Mutational analysis of a nanobody designed against a Barstar family protein

The target was a Barstar family protein from Erysipelothrix sp.

Target sequence: MSKFVYVLNGKVMKSKKQTHIYLKERFDFPDYYGHNLDALFDMLTGYNDSTKLNIVLIYTDDLIINQPEYGEQLIITLMEASLANDKIQLKISPQKSKSII

Starting nanobody sequence: DVQLVESGGGLVHPGGSLRLSCAASGRSLSTFMVGWFRQAPGKDREFVAAIHPVRDKTYYADSVQGRFTISRDNDKNSVYLQMNSLKPEDTAVYYCAAGYSLDEATSAEEYDYWGRGTQVTVSS

This is the structural model for those sequences.
Amino acid sequence: MSKFVYVLNGKVMKSKKQTHIYLKERFDFPDYYGHNLDALFDMLTGYNDSTKLNIVLIYTDDLIINQPEYGEQLIITLMEASLANDKIQLKISPQKSKSII
Amino acid sequence: DVQLVESGGGLVHPGGSLRLSCAASGRSLSTFMVGWFRQAPGKDREFVAAIHPVRDKTYYADSVQGRFTISRDNDKNSVYLQMNSLKPEDTAVYYCAAGYSLDEATSAEEYDYWGRGTQVTVSS
């Protein structure tokens, strides 16, 4: 049991402001978190715990419906962070995940 | 929802060329891995090629490596498959597919959206 799994719900993220409030709370980011995608990328690529962080984004279609441009930017940011830091694992589903990791 | 429409199929002689297009509507392809699969009558569907949204990394089946080229045009919300040096064994229905996979390009299960297909026939 050496993994953390963070399920991100695309239905909740309805605006830029709501998105970063949600992400700050889900990830327990410190108060200096900048509430933008560059800040998110920095927090994820700076993660260096011995335990891998598993991010599962579900209801991704709803995220895109809610935020067509910003939702796409968020997805790309998560993908880039996962590729840049092997401690970050990412799974993306258009709808509810079939299983909890 | 993403709607994928393939075009550019047809009849061509061995050694000829065709360019397939996959046009998307409803949503941008900018976050999707887009792949091409093909199925000949009586055979299993097989992977052909894919292109990933991050850095446009490309993947090819061994049987088409060096003959086929996949490319992306985000301005036209489209992906293309340039098929050169076509052989009779390339005869199949070609399907465009899109999904959120990071690196599992060859598995059809990783693609969530599928087009209806376009027929390619290579025959004298």

Effects on binding were inferred from computed models of each complex, so neither structures nor outcomes were measured.

The first trial changed the nanobody's Ser28 to Lys in CDR1 and Tyr100 to Phe in CDR3 (numbering is sequential along each chain). Ser28 had grazed target Glu72, while Tyr100 had rested against target Thr60, Ile92 and Pro94. The variant was predicted to bind much more weakly than the starting design. It could not be placed reliably on the target, and this trial alone could not apportion the loss.

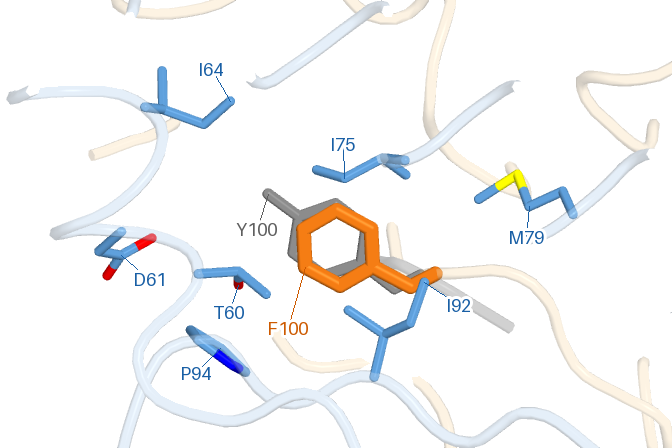
Tyr100 to Phe near target Thr60, Ile92 and Pro94, with the old side chain gray, the new one orange and target residues blue. Dashes in these pictures mark polar contacts in a single prediction; the description keeps to bonds found in a majority of the models.

The second trial, again from the starting design, paired Tyr100 to Phe with Tyr113 to Trp in CDR3. Tyr113 had formed a hydrogen bond with target Asp61. The pair came out behind in the prediction. Both positions stayed aromatic but lost their hydroxyl groups, and the modelled complex was too uncertain to show which change mattered.

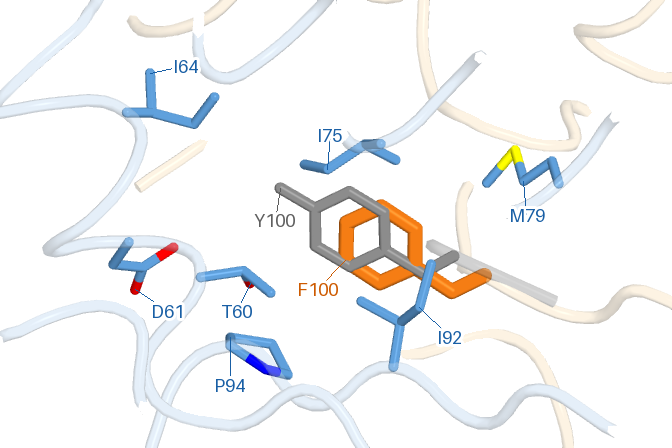
Tyr100 to Phe among target Thr60, Asp61, Ile92 and Pro94.

The third trial changed Arg27 to Ala and Ser30 to Pro in CDR1. Arg27 had lain against target Asp61 and Ile64, forming a salt bridge with the aspartate, and Ser30 had hydrogen-bonded to target Glu72. Predicted binding weakened. Ala27 made no persistent contact and Pro30 only brushed Glu72, so the loss of either polar interaction with these acidic residues could have been responsible.

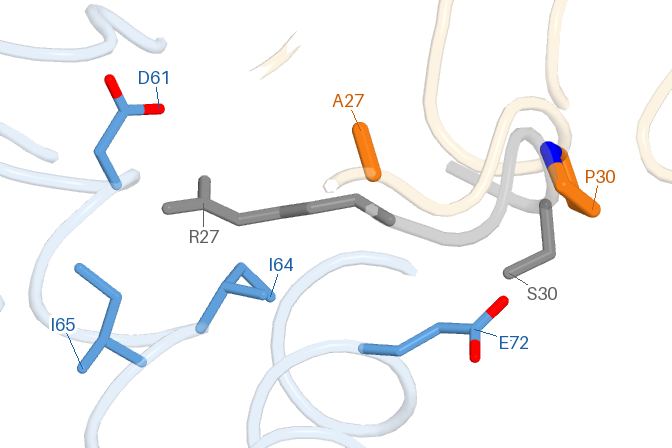
Arg27 to Ala and Ser30 to Pro, with target Asp61, Ile64 and Glu72.

The fourth trial changed Tyr100 to Ala, removing the ring that had met target Thr60, Ile92 and Pro94. This variant fell far behind the starting design in the prediction. No dependable binding orientation emerged, which suggested that a methyl group could not fill the largely nonpolar space occupied by tyrosine.

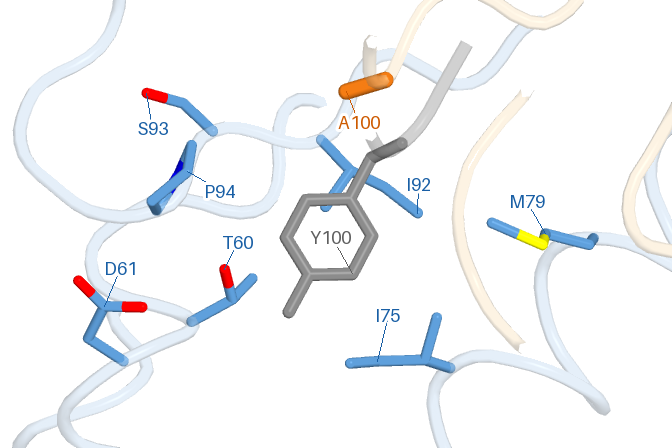
Tyr100 to Ala beside target Thr60, Ile92 and Pro94.

In the fifth trial, Thr31 to Ile altered a CDR1 residue that had touched target Glu72, Ile75 and Ile76. Predicted binding was essentially unchanged, and the starting design was retained. Ile31 kept Glu72 and Ile76 but not Ile75, so its greater hydrophobicity apparently brought no net benefit on this target helix.

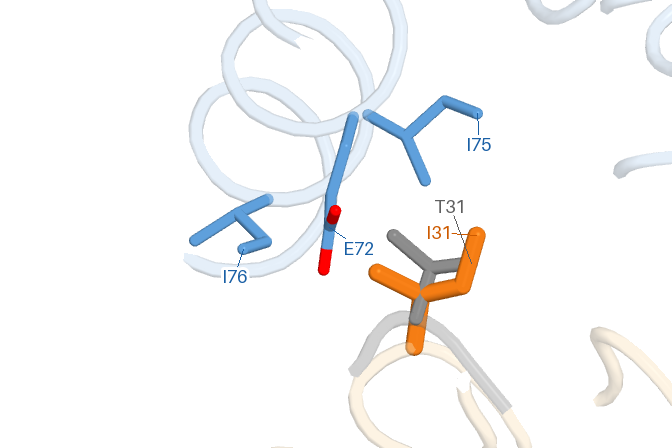
Thr31 to Ile with target Glu72, Ile75 and Ile76.

The sixth trial combined Thr31 to Asn, facing that same helix, with Tyr100 to Arg, facing target Thr60, Ile92 and Pro94. The design was predicted to bind far more weakly, and its position on the target was unresolved. Polar and charged groups probably suited these mostly nonpolar surfaces poorly, although neither mutation was tested alone.

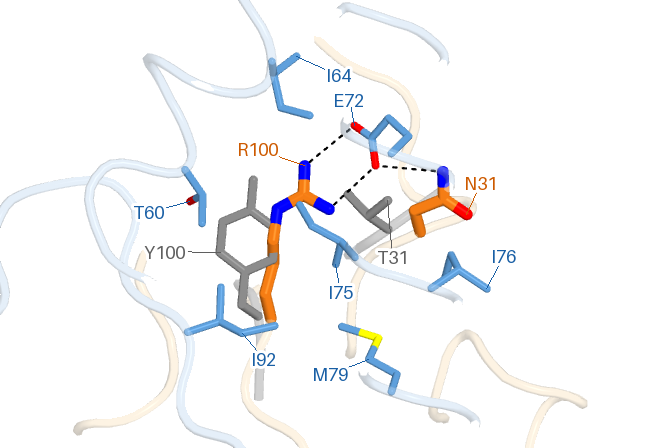
Thr31 to Asn and Tyr100 to Arg near target Thr60, Glu72, Ile76 and Ile92.

The seventh trial changed Ser28 to Tyr, enlarging a CDR1 residue that had only skimmed target Glu72. It came out behind in the prediction. Tyr28 found no lasting partner on the target, and the contacts did not explain the decline.

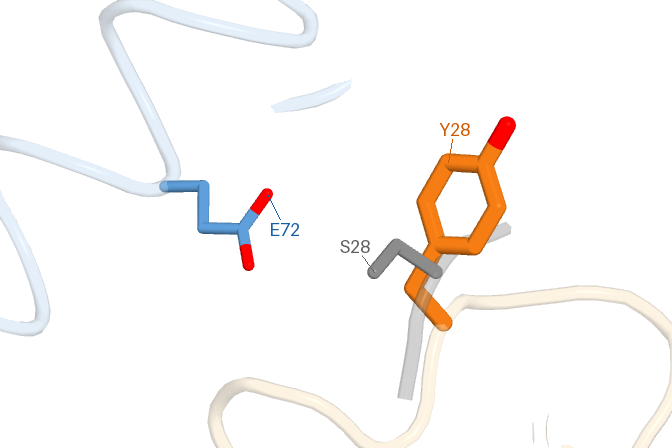
Ser28 to Tyr and target Glu72.

The eighth trial, Ser30 to Met, replaced the hydrogen-bonding partner of target Glu72 with a longer, nonpolar residue. The prediction was about level with the starting design, and the mutation was not kept. Met30 lightly touched target Ile76 instead, suggesting that the hydrogen bond was dispensable or that the new contact offset its loss.

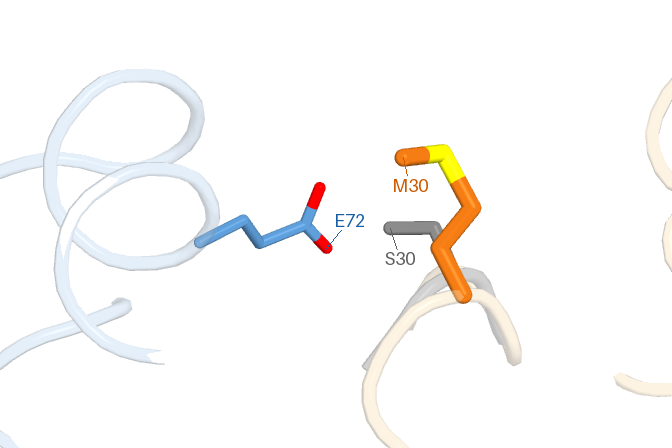
Ser30 to Met and target Glu72.

The ninth trial changed Leu102 to Tyr in CDR3, where leucine had nestled against target Met79 and Leu90. Weaker binding was predicted. The model gave no trustworthy contacts, but a rigid ring with a polar tip may have fitted this hydrophobic patch less well than leucine.

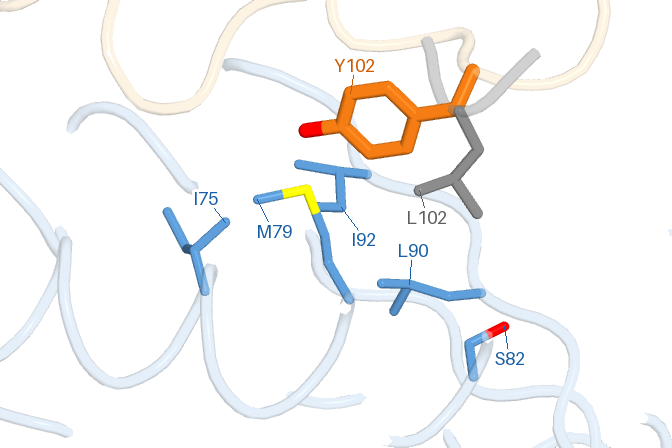
Leu102 to Tyr among target Met79, Ser82, Leu90 and Ile92.

The tenth trial made Tyr100 to Phe alone, removing only the hydroxyl from the residue beside target Thr60, Ile92 and Pro94. It came out behind in the prediction and lacked a reliable placement. The hydroxyl therefore seemed to matter, although it had shown no hydrogen bond to the target. The larger loss in the first trial suggested that Ser28 to Lys had added a penalty there.

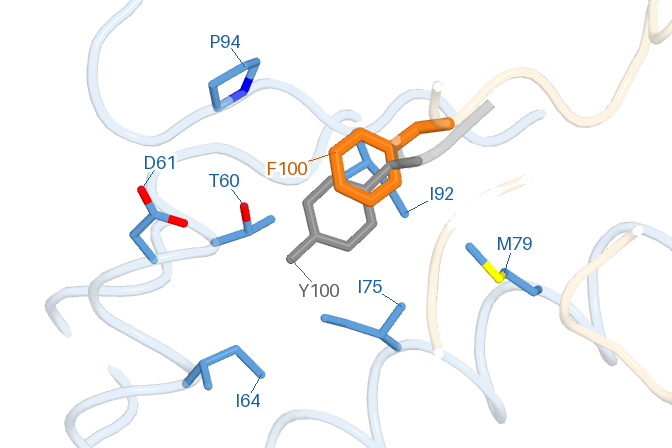
Tyr100 to Phe with target Thr60, Ile75, Ile92 and Pro94.

The eleventh trial changed Gly99 to Leu at a CDR3 position with no consistent target contact. The variant was predicted to bind more tightly and became the best design so far. Leu99 only grazed target Lys98, but contacts shifted elsewhere. Nanobody Ser28 gained a hydrogen bond to target Glu72, and nanobody Arg55 reached target Leu83. Within CDR3, Tyr100 exchanged target Pro94 for Ile75, and Leu102 left target Leu90. Replacing a flexible glycine may have reshaped or stiffened the loop.

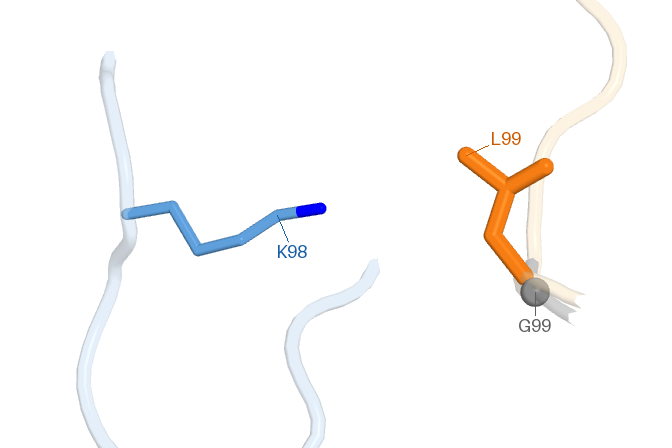
Gly99 to Leu and target Lys98.

With Leu99 in place, the twelfth trial changed Val54 to Tyr in CDR2. Valine had touched Met79, Glu80 and Leu83 on the target helix. The mutation came out ahead in the prediction and was carried forward. Tyr54 met the same residues, and its broad ring plausibly covered them more fully. The gain came despite nanobody Arg27 losing its packing against target Asp61 and Ile64, and Ser28 losing its bond to target Glu72.

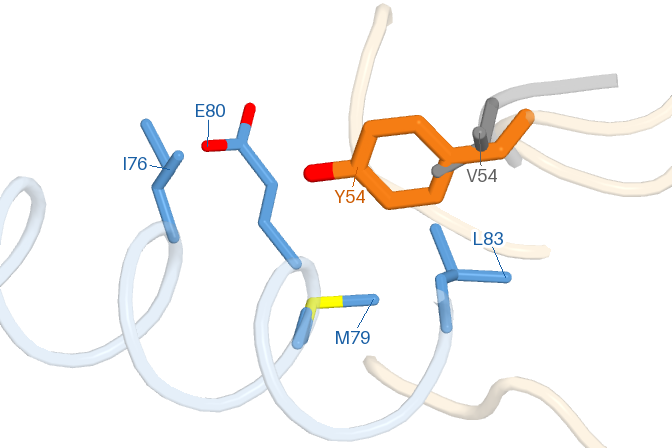
Val54 to Tyr near target Met79, Glu80 and Leu83, with the old binder laid onto the new pose.

The thirteenth trial added Thr31 to Ile in CDR1 and His52 to Gln in CDR2. By then Thr31 touched only target Ile76, and His52 had no stable contact. Tighter binding was predicted, and both mutations entered the best design so far. Ile31 reached target Glu72 as well as Ile76, Gln52 remained without a partner, and nanobody Tyr100 lost contact with target Met79. Isoleucine had been neutral in the fifth trial, so the gain could have reflected its altered surroundings, an indirect effect of Gln52, or both.

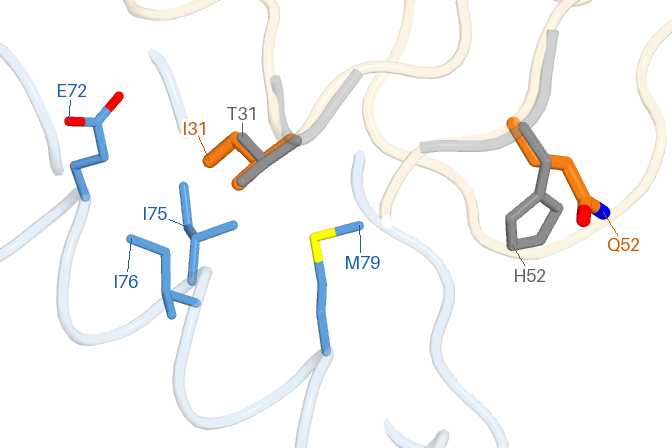
Thr31 to Ile and His52 to Gln, with target Glu72, Ile75, Ile76 and Met79.

The fourteenth trial changed Ile31 to Ser and Tyr100 to Leu. Ile31 had lain against target Glu72 and Ile76, and Tyr100 against target Ile75 and Ile92. The pair came out far behind in the prediction. Ser31 touched target Met79 instead, while Leu100 kept the tyrosine's partners. Nanobody Tyr54 lost target Glu80, and a new salt bridge from nanobody Asp103 to target Lys91 did not compensate. Either smaller side chain may have buried less nonpolar surface.

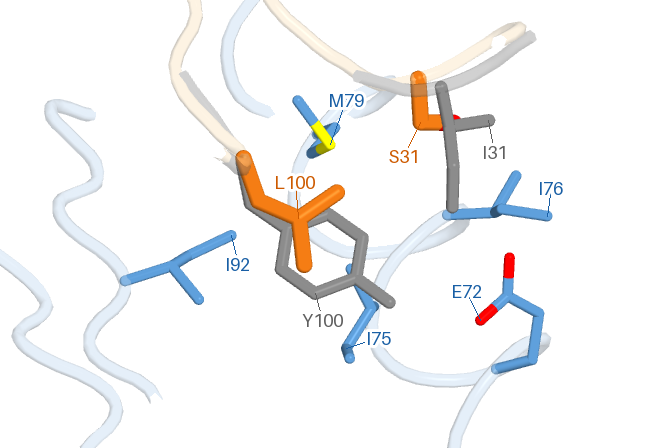
Ile31 to Ser and Tyr100 to Leu among target Glu72, Ile75, Ile76, Met79 and Ile92.

The fifteenth trial changed Tyr113 to Val, where tyrosine had hydrogen-bonded to target Asp61 and leaned on target Pro94. The variant was predicted to bind much more weakly, and no credible arrangement of the complex was found. Valine lacks both the hydroxyl and the reach of tyrosine, so it probably could not serve both partners.

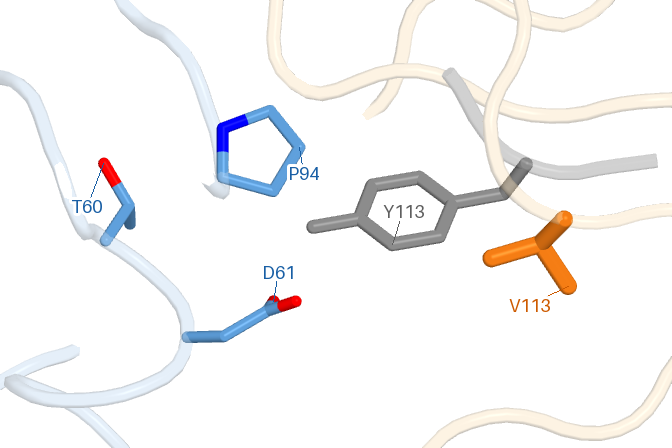
Tyr113 to Val beside target Thr60, Asp61 and Pro94.

The sixteenth trial combined Tyr54 to Arg with Leu99 to Phe. Tyr54 had covered target Met79, Glu80 and Leu83, and Leu99 had brushed target Lys98. Predicted binding hardly changed, and neither mutation was kept. Arg54 lay along target Ile76, Met79 and Leu83 and formed a salt bridge with Glu80, while Phe99 had no regular contact. Nearby packing also shifted, with target Ile75 passing from nanobody Tyr100 to Ile31. Arginine may have substituted adequately for the ring, although opposing effects of the two mutations could not be excluded.

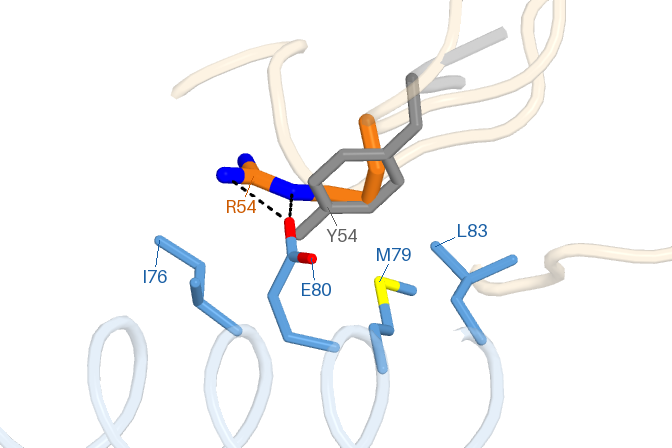
Tyr54 to Arg with target Ile76, Met79, Glu80 and Leu83.

The seventeenth trial, Ile31 to Val, shortened the side chain that touched target Glu72 and Ile76 by one carbon. It trailed the best design so far in the prediction. Val31 retained only Ile76, as threonine had before the thirteenth trial, suggesting that isoleucine's reach mattered in this background. New contacts from nanobody Arg27 and Tyr100 to target Glu72, and from nanobody Arg55 to target Leu83, did not make up the difference.

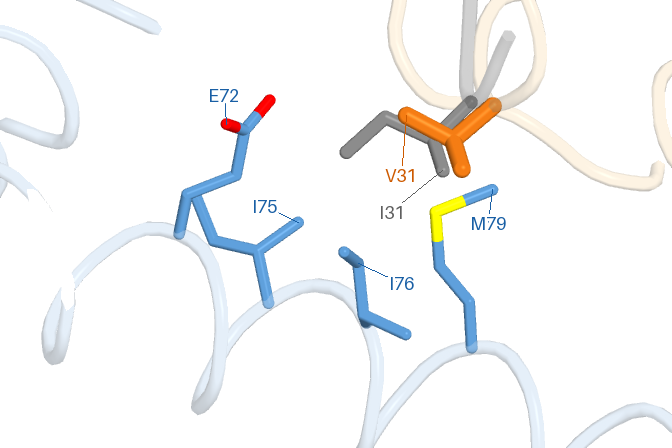
Ile31 to Val near target Glu72, Ile75 and Ile76.

The eighteenth trial changed Asp112 to Glu in CDR3. Aspartate had rested on target Pro94 and formed a salt bridge with target Lys98. Much weaker binding was predicted. Glu112 still touched Pro94, but it lost the salt bridge and lay close to target Asp61, and the backbone hydrogen bond between nanobody Glu110 and target Lys98 disappeared. The extra methylene probably moved the negative charge from an attractive setting to a repulsive one.

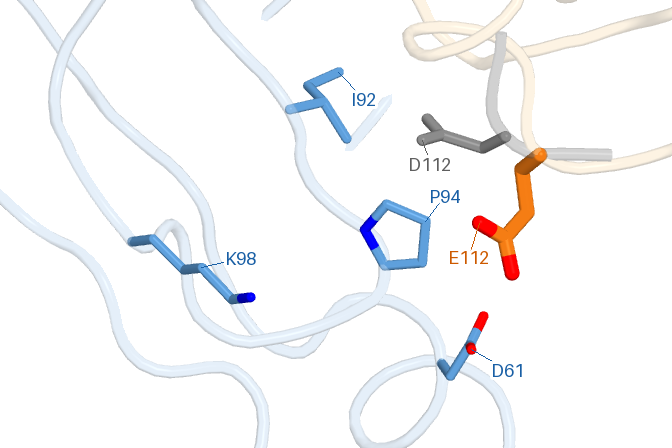
Asp112 to Glu among target Asp61, Pro94 and Lys98.

The nineteenth trial changed Tyr54 to Lys, replacing the ring over target Met79, Glu80 and Leu83. The variant came out far behind in the prediction. Lys54 formed a salt bridge with Glu80 and kept Leu83, but lost Met79, which nanobody Tyr100 now touched. Valine, tyrosine and arginine had all reached Met79, so nonpolar coverage from this position appeared to matter more than charge pairing.

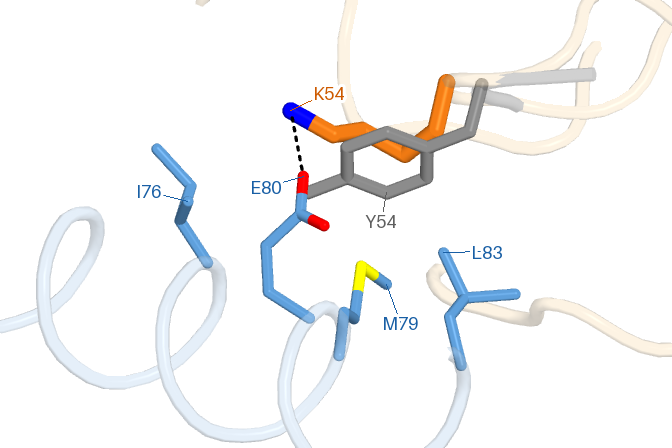
Tyr54 to Lys beside target Met79, Glu80 and Leu83.

The best design overall came from the thirteenth trial and carried Thr31 to Ile, His52 to Gln, Val54 to Tyr and Gly99 to Leu. It was predicted to bind much more tightly than the starting design, with moderate confidence in the modelled interface.

Final nanobody sequence: DVQLVESGGGLVHPGGSLRLSCAASGRSLSIFMVGWFRQAPGKDREFVAAIQPYRDKTYYADSVQGRFTISRDNDKNSVYLQMNSLKPEDTAVYYCAALYSLDEATSAEEYDYWGRGTQVTVSS

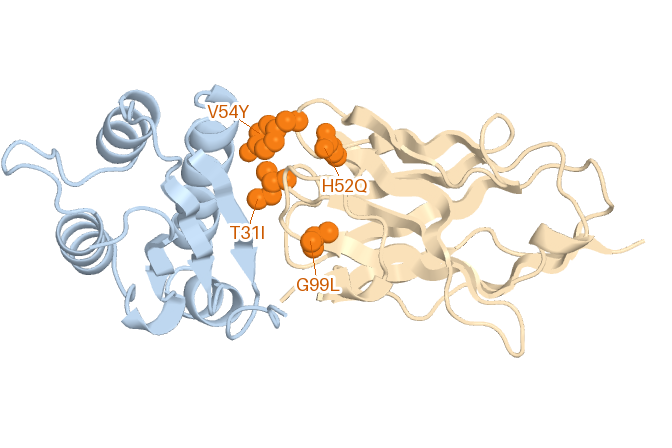
The final complex, with the target pale blue, the binder pale orange and side chains that differ from the start as orange spheres.

Overall, the predictions favored a binder that covered the target's nonpolar helical surface and the adjacent strand. In the nanobody, this meant a broad side chain such as Tyr54 over target Met79, Glu80 and Leu83, and the aliphatic Ile31 across target Glu72 and Ile76. It also meant Tyr100, hydroxyl included, against target Ile75 and Ile92, and Leu102 against target Met79 and Leu83. Leucine was preferred to glycine at nanobody position 99, probably for its effect on the loop.

The favored polar contacts joined nanobody Arg27 and Tyr113 to target Asp61, and nanobody Asp112 and Glu110 to target Lys98, the last through a backbone hydrogen bond. The predictions argued against replacing the nanobody's Tyr100, shrinking its residues 31 or 113, or placing tyrosine at 28 or 102. They also disfavored lengthening Asp112 toward a like charge, and trading hydrophobic coverage at position 54 for a salt bridge.